Mutating a minibinder against Essential recombination function protein

Target sequence: MPQFNLQDYETVADRLKRALKDHPDLRIVTHNITQQHDRAISTWVVYTEVFLNAQDQANKCPKATGLAFEVDGVGMAQKTSALETCETSSIGRALANMGYFGDKKASREEMSKTLKPATPKNYQAALENINDLEGLRALYLEAKQAKQSNELLDKIRAKADGLTGNTGKD

Starting binder: MSEEEIIRIVADVLRPEGVARVEIDDVEFGEDEDDEFAFADVTLYDKNGRKLTRARVFVLNGLAIVILH

The predicted pose of the binder on its target:
Amino acid sequence: MPQFNLQDYETVADRLKRALKDHPDLRIVTHNITQQHDRAISTWVVYTEVFLNAQDQANKCPKATGLAFEVDGVGMAQKTSALETCETSSIGRALANMGYFGDKKASREEMSKTLKPATPKNYQAALENINDLEGLRALYLEAKQAKQSNELLDKIRAKADGLTGNTGKD
Amino acid sequence: MSEEEIIRIVADVLRPEGVARVEIDDVEFGEDEDDEFAFADVTLYDKNGRKLTRARVFVLNGLAIVILH
């Protein structure tokens, strides 16, 4: 067992158990897709593909995908690898996109966030209005998927660093 | 669950990635109330015996996680 917070792993493990029981030939493959510019800002990026069966995997037709990032030096890095946390988050998001939510994380707000906007998102306005770490991490991921500039990605990370108490150490 | 089962499952899932042989470097077996599972570190080889990469896997009835470094 990794040195992660056990409660975080229990949530993803519960989702994995349900998904594997429903789909006995399920394949879940994660990829470390971190680029050099991500490492320059102490960030890991992991991509997860979920395939229902061998045929879908051979055809490169994932049922769901998940993308996550994690930053080195956030408090949990002292006991666990940020990369391993990123892997867990990426898997959890892929499973959620297939409908496998953790019971304590399945909320009205979570379901509302799955609605797609009809127009391109104004990321600068979103950055100004999001003041919690989970929201900023979600914004970073969304902006990266939408191929937003590195300057915007850096601004999102800088605000997230401020929330973790890293602002006094540049 | 056995190391032979882990190797078979991992090789089957990773065949589309070009993996022909799987070697277990380390394995930890576990269980909770209803399920047996395993965590394993594996080394992956192609059909010519060349090392492709290492990966970490979680096995529960089927393969849940493969991390390609």

None of these binders has been made or tested, and every structure and binding effect below is a prediction.

Candidate 1. Binder L60, on strand 3, rests against target K17. L60Q, applied to the starting design, is predicted to yield a looser binder. No reliable complex emerges. Leucine probably suits the hydrocarbon stem of the lysine better than a polar amide does. The starting design remains the parent sequence, the best so far and the basis for the next mutation.

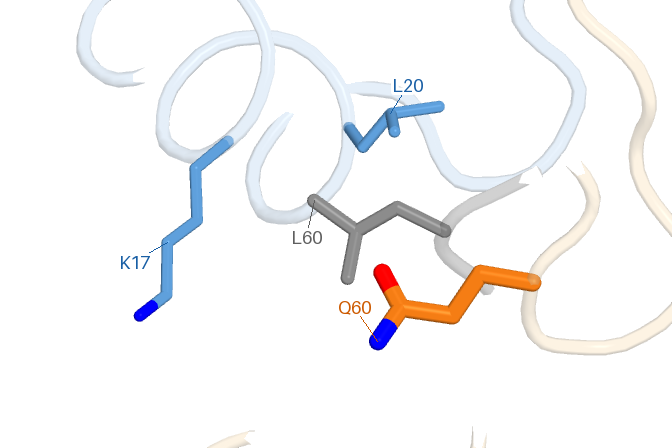
L60Q near target K17 and L20, with the old side chain gray, the new one orange and target residues blue. Each close-up shows one of several predicted models, with close polar atoms joined by dashes; a bond that most other predictions lack is treated as absent in the text.

Candidate 2. Binder I65, on strand 4, touches target L16 and I91. Should I65V be adopted, the target is expected to be held about equally tightly. Valine keeps those contacts and adds target I28, so this hydrophobic patch seems to tolerate a smaller branched side chain. The parent sequence keeps I65.

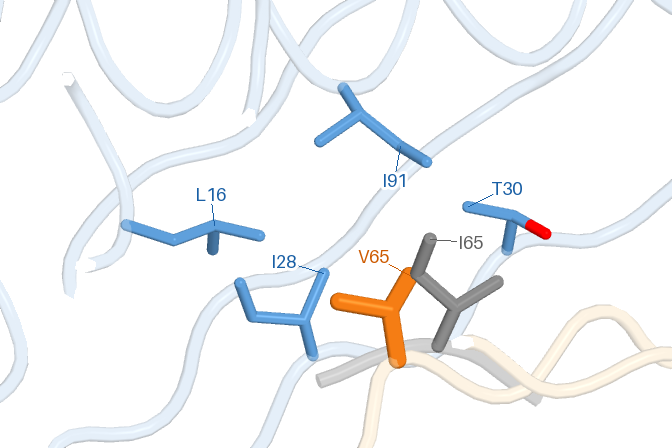
I65V among target L16, I28, T30 and I91.

Candidate 3. Binder V13, in the helix, lies against target R27 and makes a backbone hydrogen bond to target Q57. Change: V13W. Predicted effect on the binder's hold: looser. The variant has no dependable placement, perhaps because an indole is too bulky here. V13 stays.

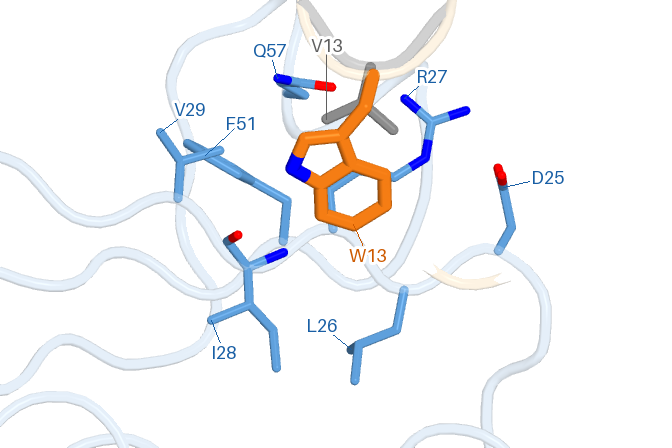
V13W laid onto the earlier design's pose, near target R27, V29, F51 and Q57.

Candidate 4. The mutations are F39W, L63W and A64E. Binder F39, on strand 2, has no lasting target contact. On strand 4, L63 grazes target L20, L26, R27 and I28, and A64 grazes target I28. The computed outcome for engagement is a loss, with no convincing complex. Added bulk or a charge near hydrophobic residues could be responsible, but the effects cannot be separated. All three are dropped.

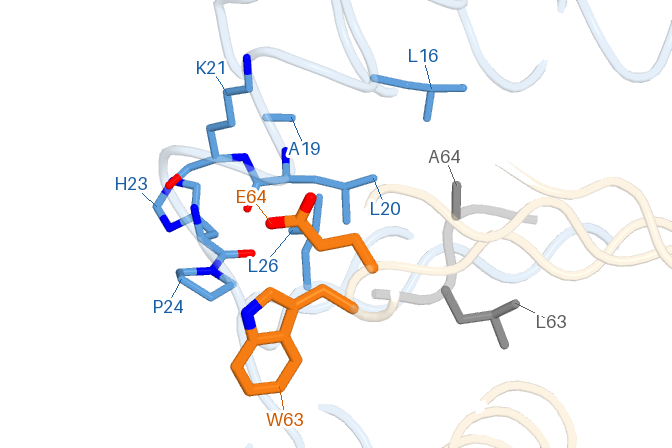
L63W and A64E laid onto the earlier design's pose, near target L16, L20, P24 and L26.

Candidate 5. This combines F39V, N61D, L63H and H69R. Binder F39 and loop residue N61 lack stable contacts, L63 brushes the target around L20, and terminal H69 brushes target N32, L83 and E87. Together the mutations yield a binder predicted to be tighter. V39 meets target F4, L6 and Y9, while H63 leans on target L20 and hydrogen-bonds to the backbone of target P24. R69 forms a salt bridge with target E87, and D61 has no regular partner. Both the new hydrophobic and polar contacts may help, though no single mutation can be credited. This becomes the parent sequence.

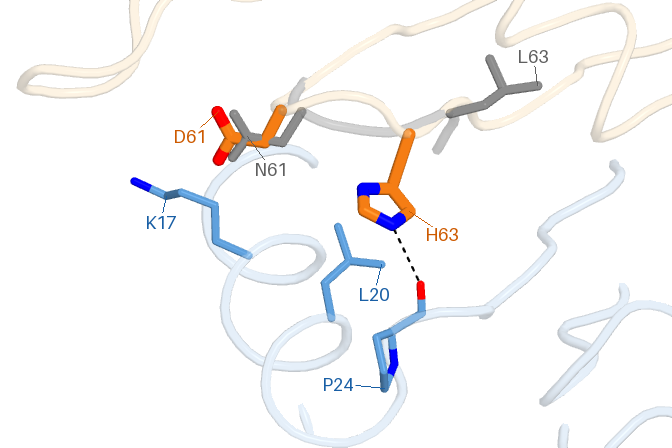
L63H and N61D near target K17, L20 and P24, with the old binder laid onto the new pose.

Candidate 6. Binder D35, in a loop, now touches target K17 and forms a salt bridge with it. Should D35G be adopted, the target is predicted to be held far more weakly. The complex can no longer be modelled with confidence. Glycine removes the charge pair and may also make the loop too flexible. D35 is retained.

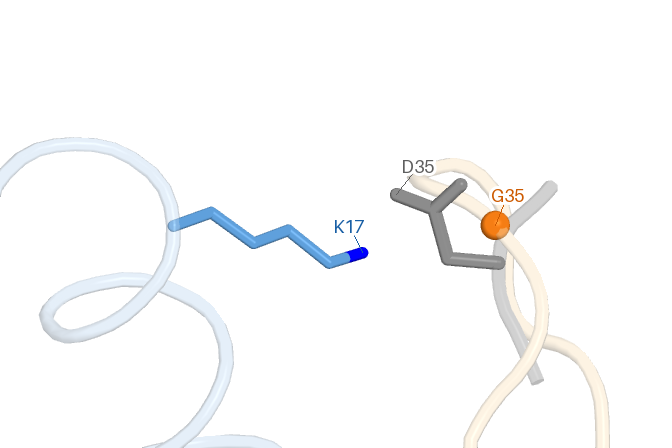
D35G beside target K17.

Candidate 7. Binder F37, on strand 2, contacts target L6, Y9 and E10. F58, on strand 3, contacts target Y9, V12, A13 and L16, and I67, on strand 4, contacts target T30, E87 and I91. Change: F37E, F58L and I67F. Modelled effect on the hold: tighter. E37 forms a salt bridge with target K17, while binder D32 and D35 lose theirs. L58 keeps only target Y9, and F67 adds that tyrosine to the former partners of I67. The smaller leucine may leave room for the new ring, but the mutations are only tried together. All three enter the parent sequence.

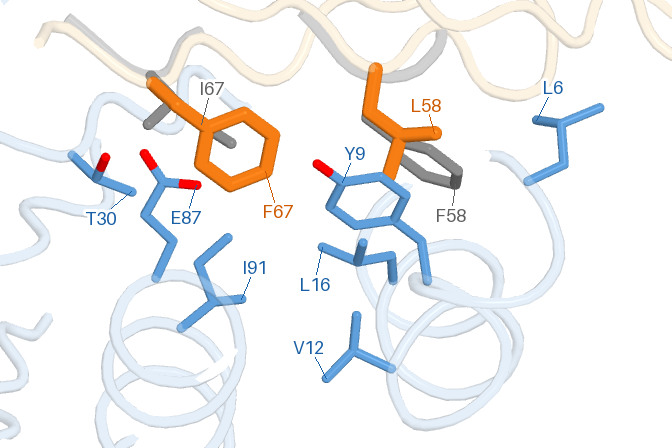
I67F and F58L near target Y9, L16, T30, E87 and I91.

Candidate 8. The mutations are G30E, I65W and F67K. Binder G30, in a loop, skims target L6; I65 touches target L16 and I28; and F67 sits against target Y9, T30, E87 and I91. The predicted outcome for engagement is a large loss, and no trustworthy arrangement is found. Tryptophan may crowd the hydrophobic patch and lysine may bring charge into it, although G30E could also contribute. The parent sequence stands.

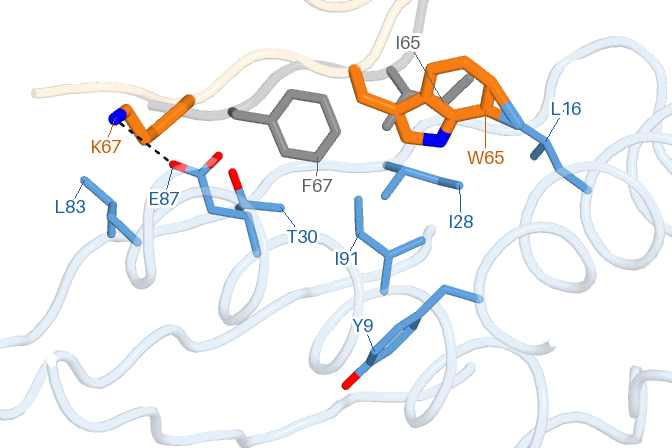
F67K and I65W near target Y9, L16, I28, E87 and I91.

Candidate 9. Binder A11, in the helix, makes no sustained contact with the target. A11V yields a looser binder in the prediction. Valine also stays off the target, and binder L14 gains a contact with target V29. The contacts do not explain the loss, though valine's lower helix propensity might. A11 is kept.

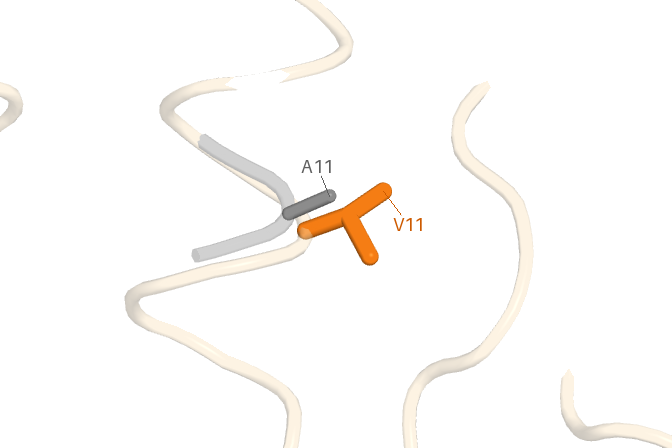
A11V, with no target residue close enough to draw.

Candidate 10. Binder L58 rests against target Y9. Should L58I be adopted, the modelled hold on the target is weaker. Isoleucine touches target F4 instead, and binder V39 and R56 also lose their contacts with target Y9. Branching nearer the backbone seems to disturb the fit around the tyrosine. L58 stays.

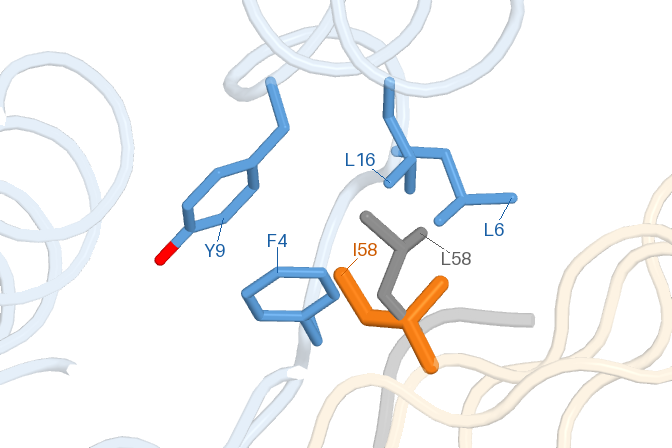
L58I near target F4, L6, Y9 and L16.

Candidate 11. Binder T53, on strand 3, has no persistent partner on the target. Change: T53Q. Expected effect on the hold: tighter. Glutamine has no such partner either, so the contacts leave the gain unexplained. Q53 joins the parent sequence.

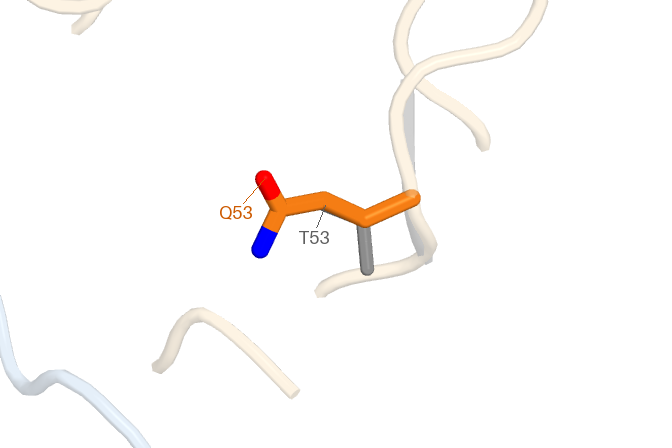
T53Q, with no target residue near enough to show.

Candidate 12. This combines D41M, R56L and L68N. Binder D41, on strand 2, touches target F4. R56, on strand 3, also touches it, hydrogen-bonds to target Y9 and forms a salt bridge with target E84. L68 lies against target V29, and its backbone pairs with those of target T30 and N32. The computed outcome for engagement is a large loss, leaving no credible complex. Leucine cannot make arginine's polar bonds, and asparagine is a poor partner for valine, so several causes are plausible. None of the mutations is carried forward.

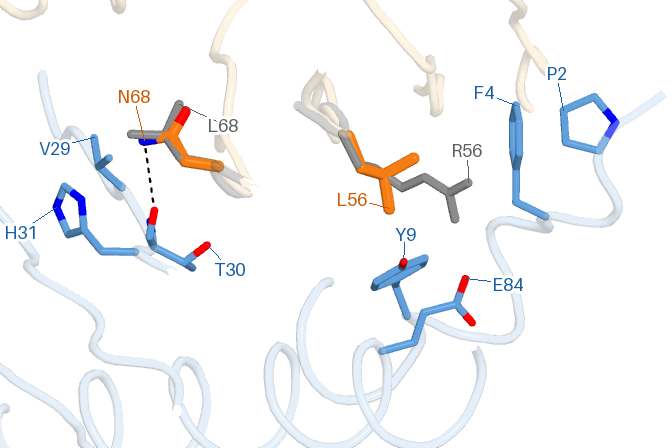
L68N and R56L near target F4, Y9, V29, T30 and E84.

Candidate 13. Binder E17, in the helix, makes only glancing contact with target H31. E17R, applied to this binder, is predicted to loosen binding greatly. Arginine does form a hydrogen bond to target H31, so the contacts do not account for the decline. An added bond is no guarantee of a better design, and the parent sequence keeps E17.

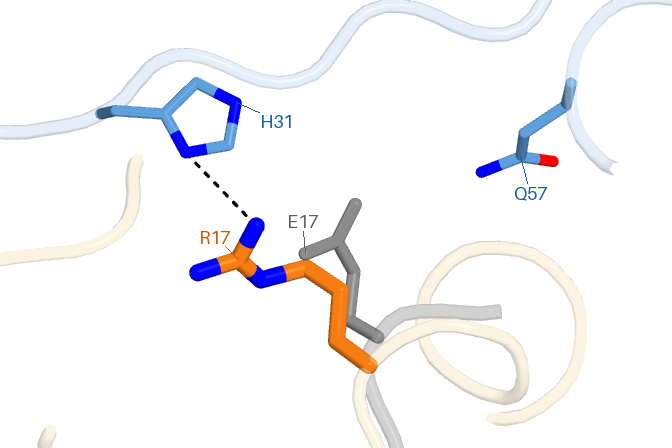
E17R near target H31 and Q57.

Candidate 14. Binder V10, in the helix, does not consistently reach the target. Should V10T be adopted, the target is expected to be held more tightly. Threonine, similar in shape but more polar, gains no contact, so any benefit is presumably indirect. This candidate becomes the parent sequence.

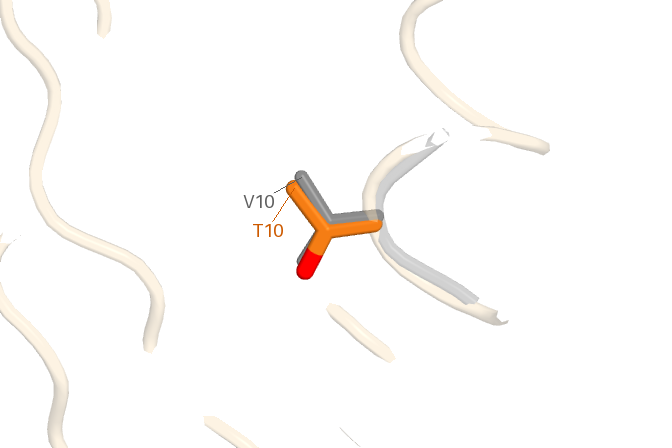
V10T, with no target residue within drawing range.

Candidate 15. Binder R56 still links target F4, Y9 and E84. Change: R56D. Predicted effect on the hold: far looser. Aspartate keeps none of these contacts. Binder D26 and D41 also lose target F4, and binder V39 loses target Y9. The short side chain probably cannot span the site, and its charge is ill suited to target E84. R56 is retained.

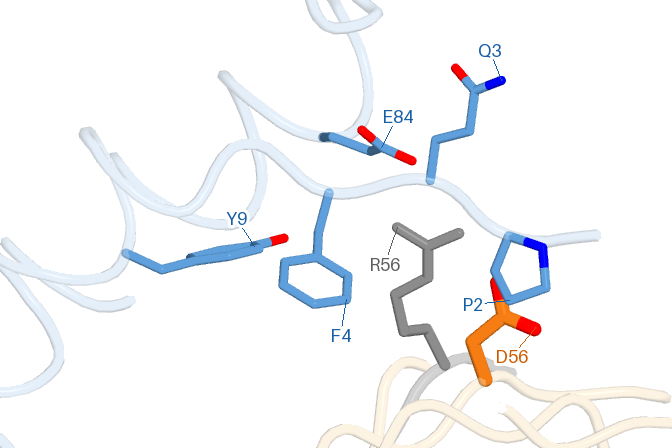
R56D near target F4, Y9 and E84.

Candidate 16. The mutations are E28I, F29L and I65V. On strand 1, binder E28 touches target F4 and F29 grazes target L6, while I65 contacts target I28. The modelled outcome for engagement is a loss. Binder I28 merely brushes target P2, L29 has no regular contact, and V65 keeps target I28. Binder D26 loses target F4, and binder E37 and V39 lose target L6. Since I65V alone is neutral in an earlier parent sequence, the strand 1 mutations are the likelier cause. The set is discarded.

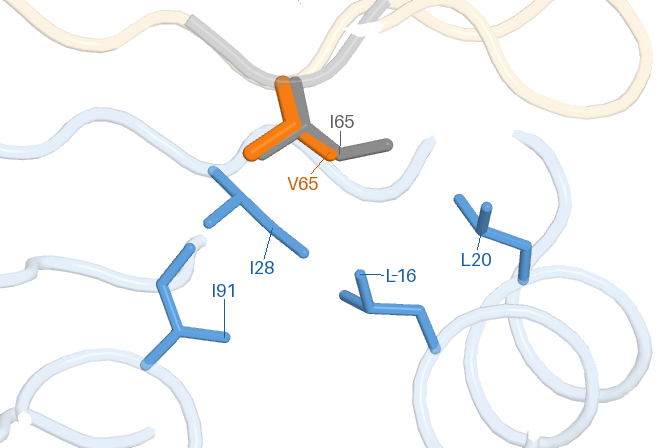
I65V near target L16, L20, I28 and I91.

Candidate 17. Binder D34, in a loop, has no stable target contact. D34E yields a binder predicted to be about equivalent to the parent sequence. Glutamate keeps the charge and likewise finds no partner, which may be why the extra length matters little. D34 stays.

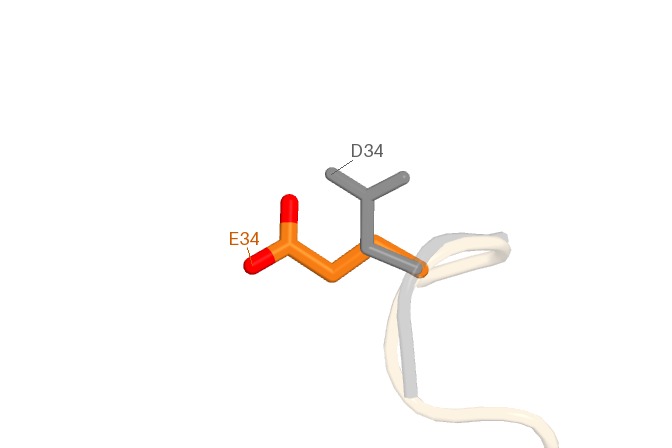
D34E, with no target residue close enough to appear.

Candidate 18. The mutation is R56N, at the binder arginine that contacts target F4, Y9 and E84. Should it be adopted, the target is predicted to be held more weakly. Asparagine only skims target P2 and F4. Binder D26 and E28 lose target F4, and binder E37 loses target L6. Even an uncharged replacement falls short, suggesting that arginine's reach and positive charge are useful, and the milder loss than with aspartate fits the absence of an opposing acid. The parent sequence is unchanged.

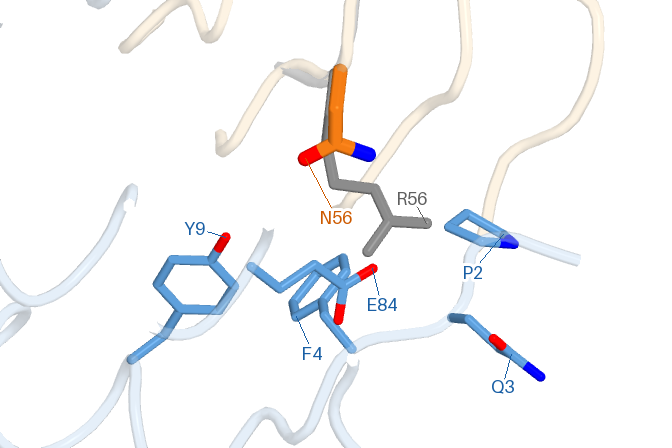
R56N near target P2, F4, Y9 and E84.

The best design overall is candidate 14, which carries V10T, F37E, F39V, T53Q, F58L, N61D, L63H, I67F and H69R. It is predicted to bind far better than the starting design, with a confidently modelled interface.

Final binder: MSEEEIIRITADVLRPEGVARVEIDDVEFGEDEDDEEAVADVTLYDKNGRKLQRARVLVLDGHAIVFLR

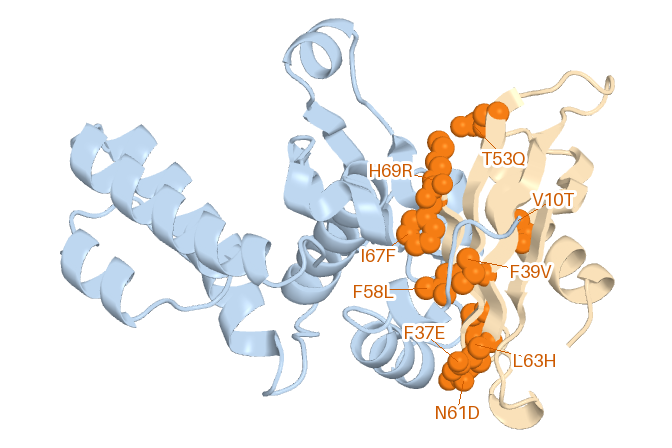
The whole final complex, with the target pale blue, the binder pale orange and side chains that differ from the start as orange spheres.

For this target, the predictions favor an edge strand in which binder V66 and L68 pair through their backbones with target I28, T30 and N32. Hydrophobic side chains flank it: isoleucine or valine at binder position 65 against target I28, phenylalanine at 67 against target Y9 and I91, and leucine at 68 against target V29. Binder V39 and L58 also meet target Y9, and L60 covers target A13, L16 and K17.

Among polar residues, the clearest predicted preference is for arginine at binder position 56, linking target F4, Y9 and E84. The favored design also offers acids to target K17 and R27 through binder E37 and D12, an arginine to target E87 through binder R69, and a hydrogen bond to the target P24 backbone through binder H63. Positions 37, 39, 63, 67 and 69 are changed only in groups, so their individual worth is uncertain.

In the binder, the predictions argue against short polar or acidic residues at 56, isoleucine at 58, glutamine at 60, tryptophan at 13, arginine at 17, valine at 11 and, at least while D35 pairs with target K17, glycine at 35. They favor T10 and Q53 for reasons the contacts do not reveal.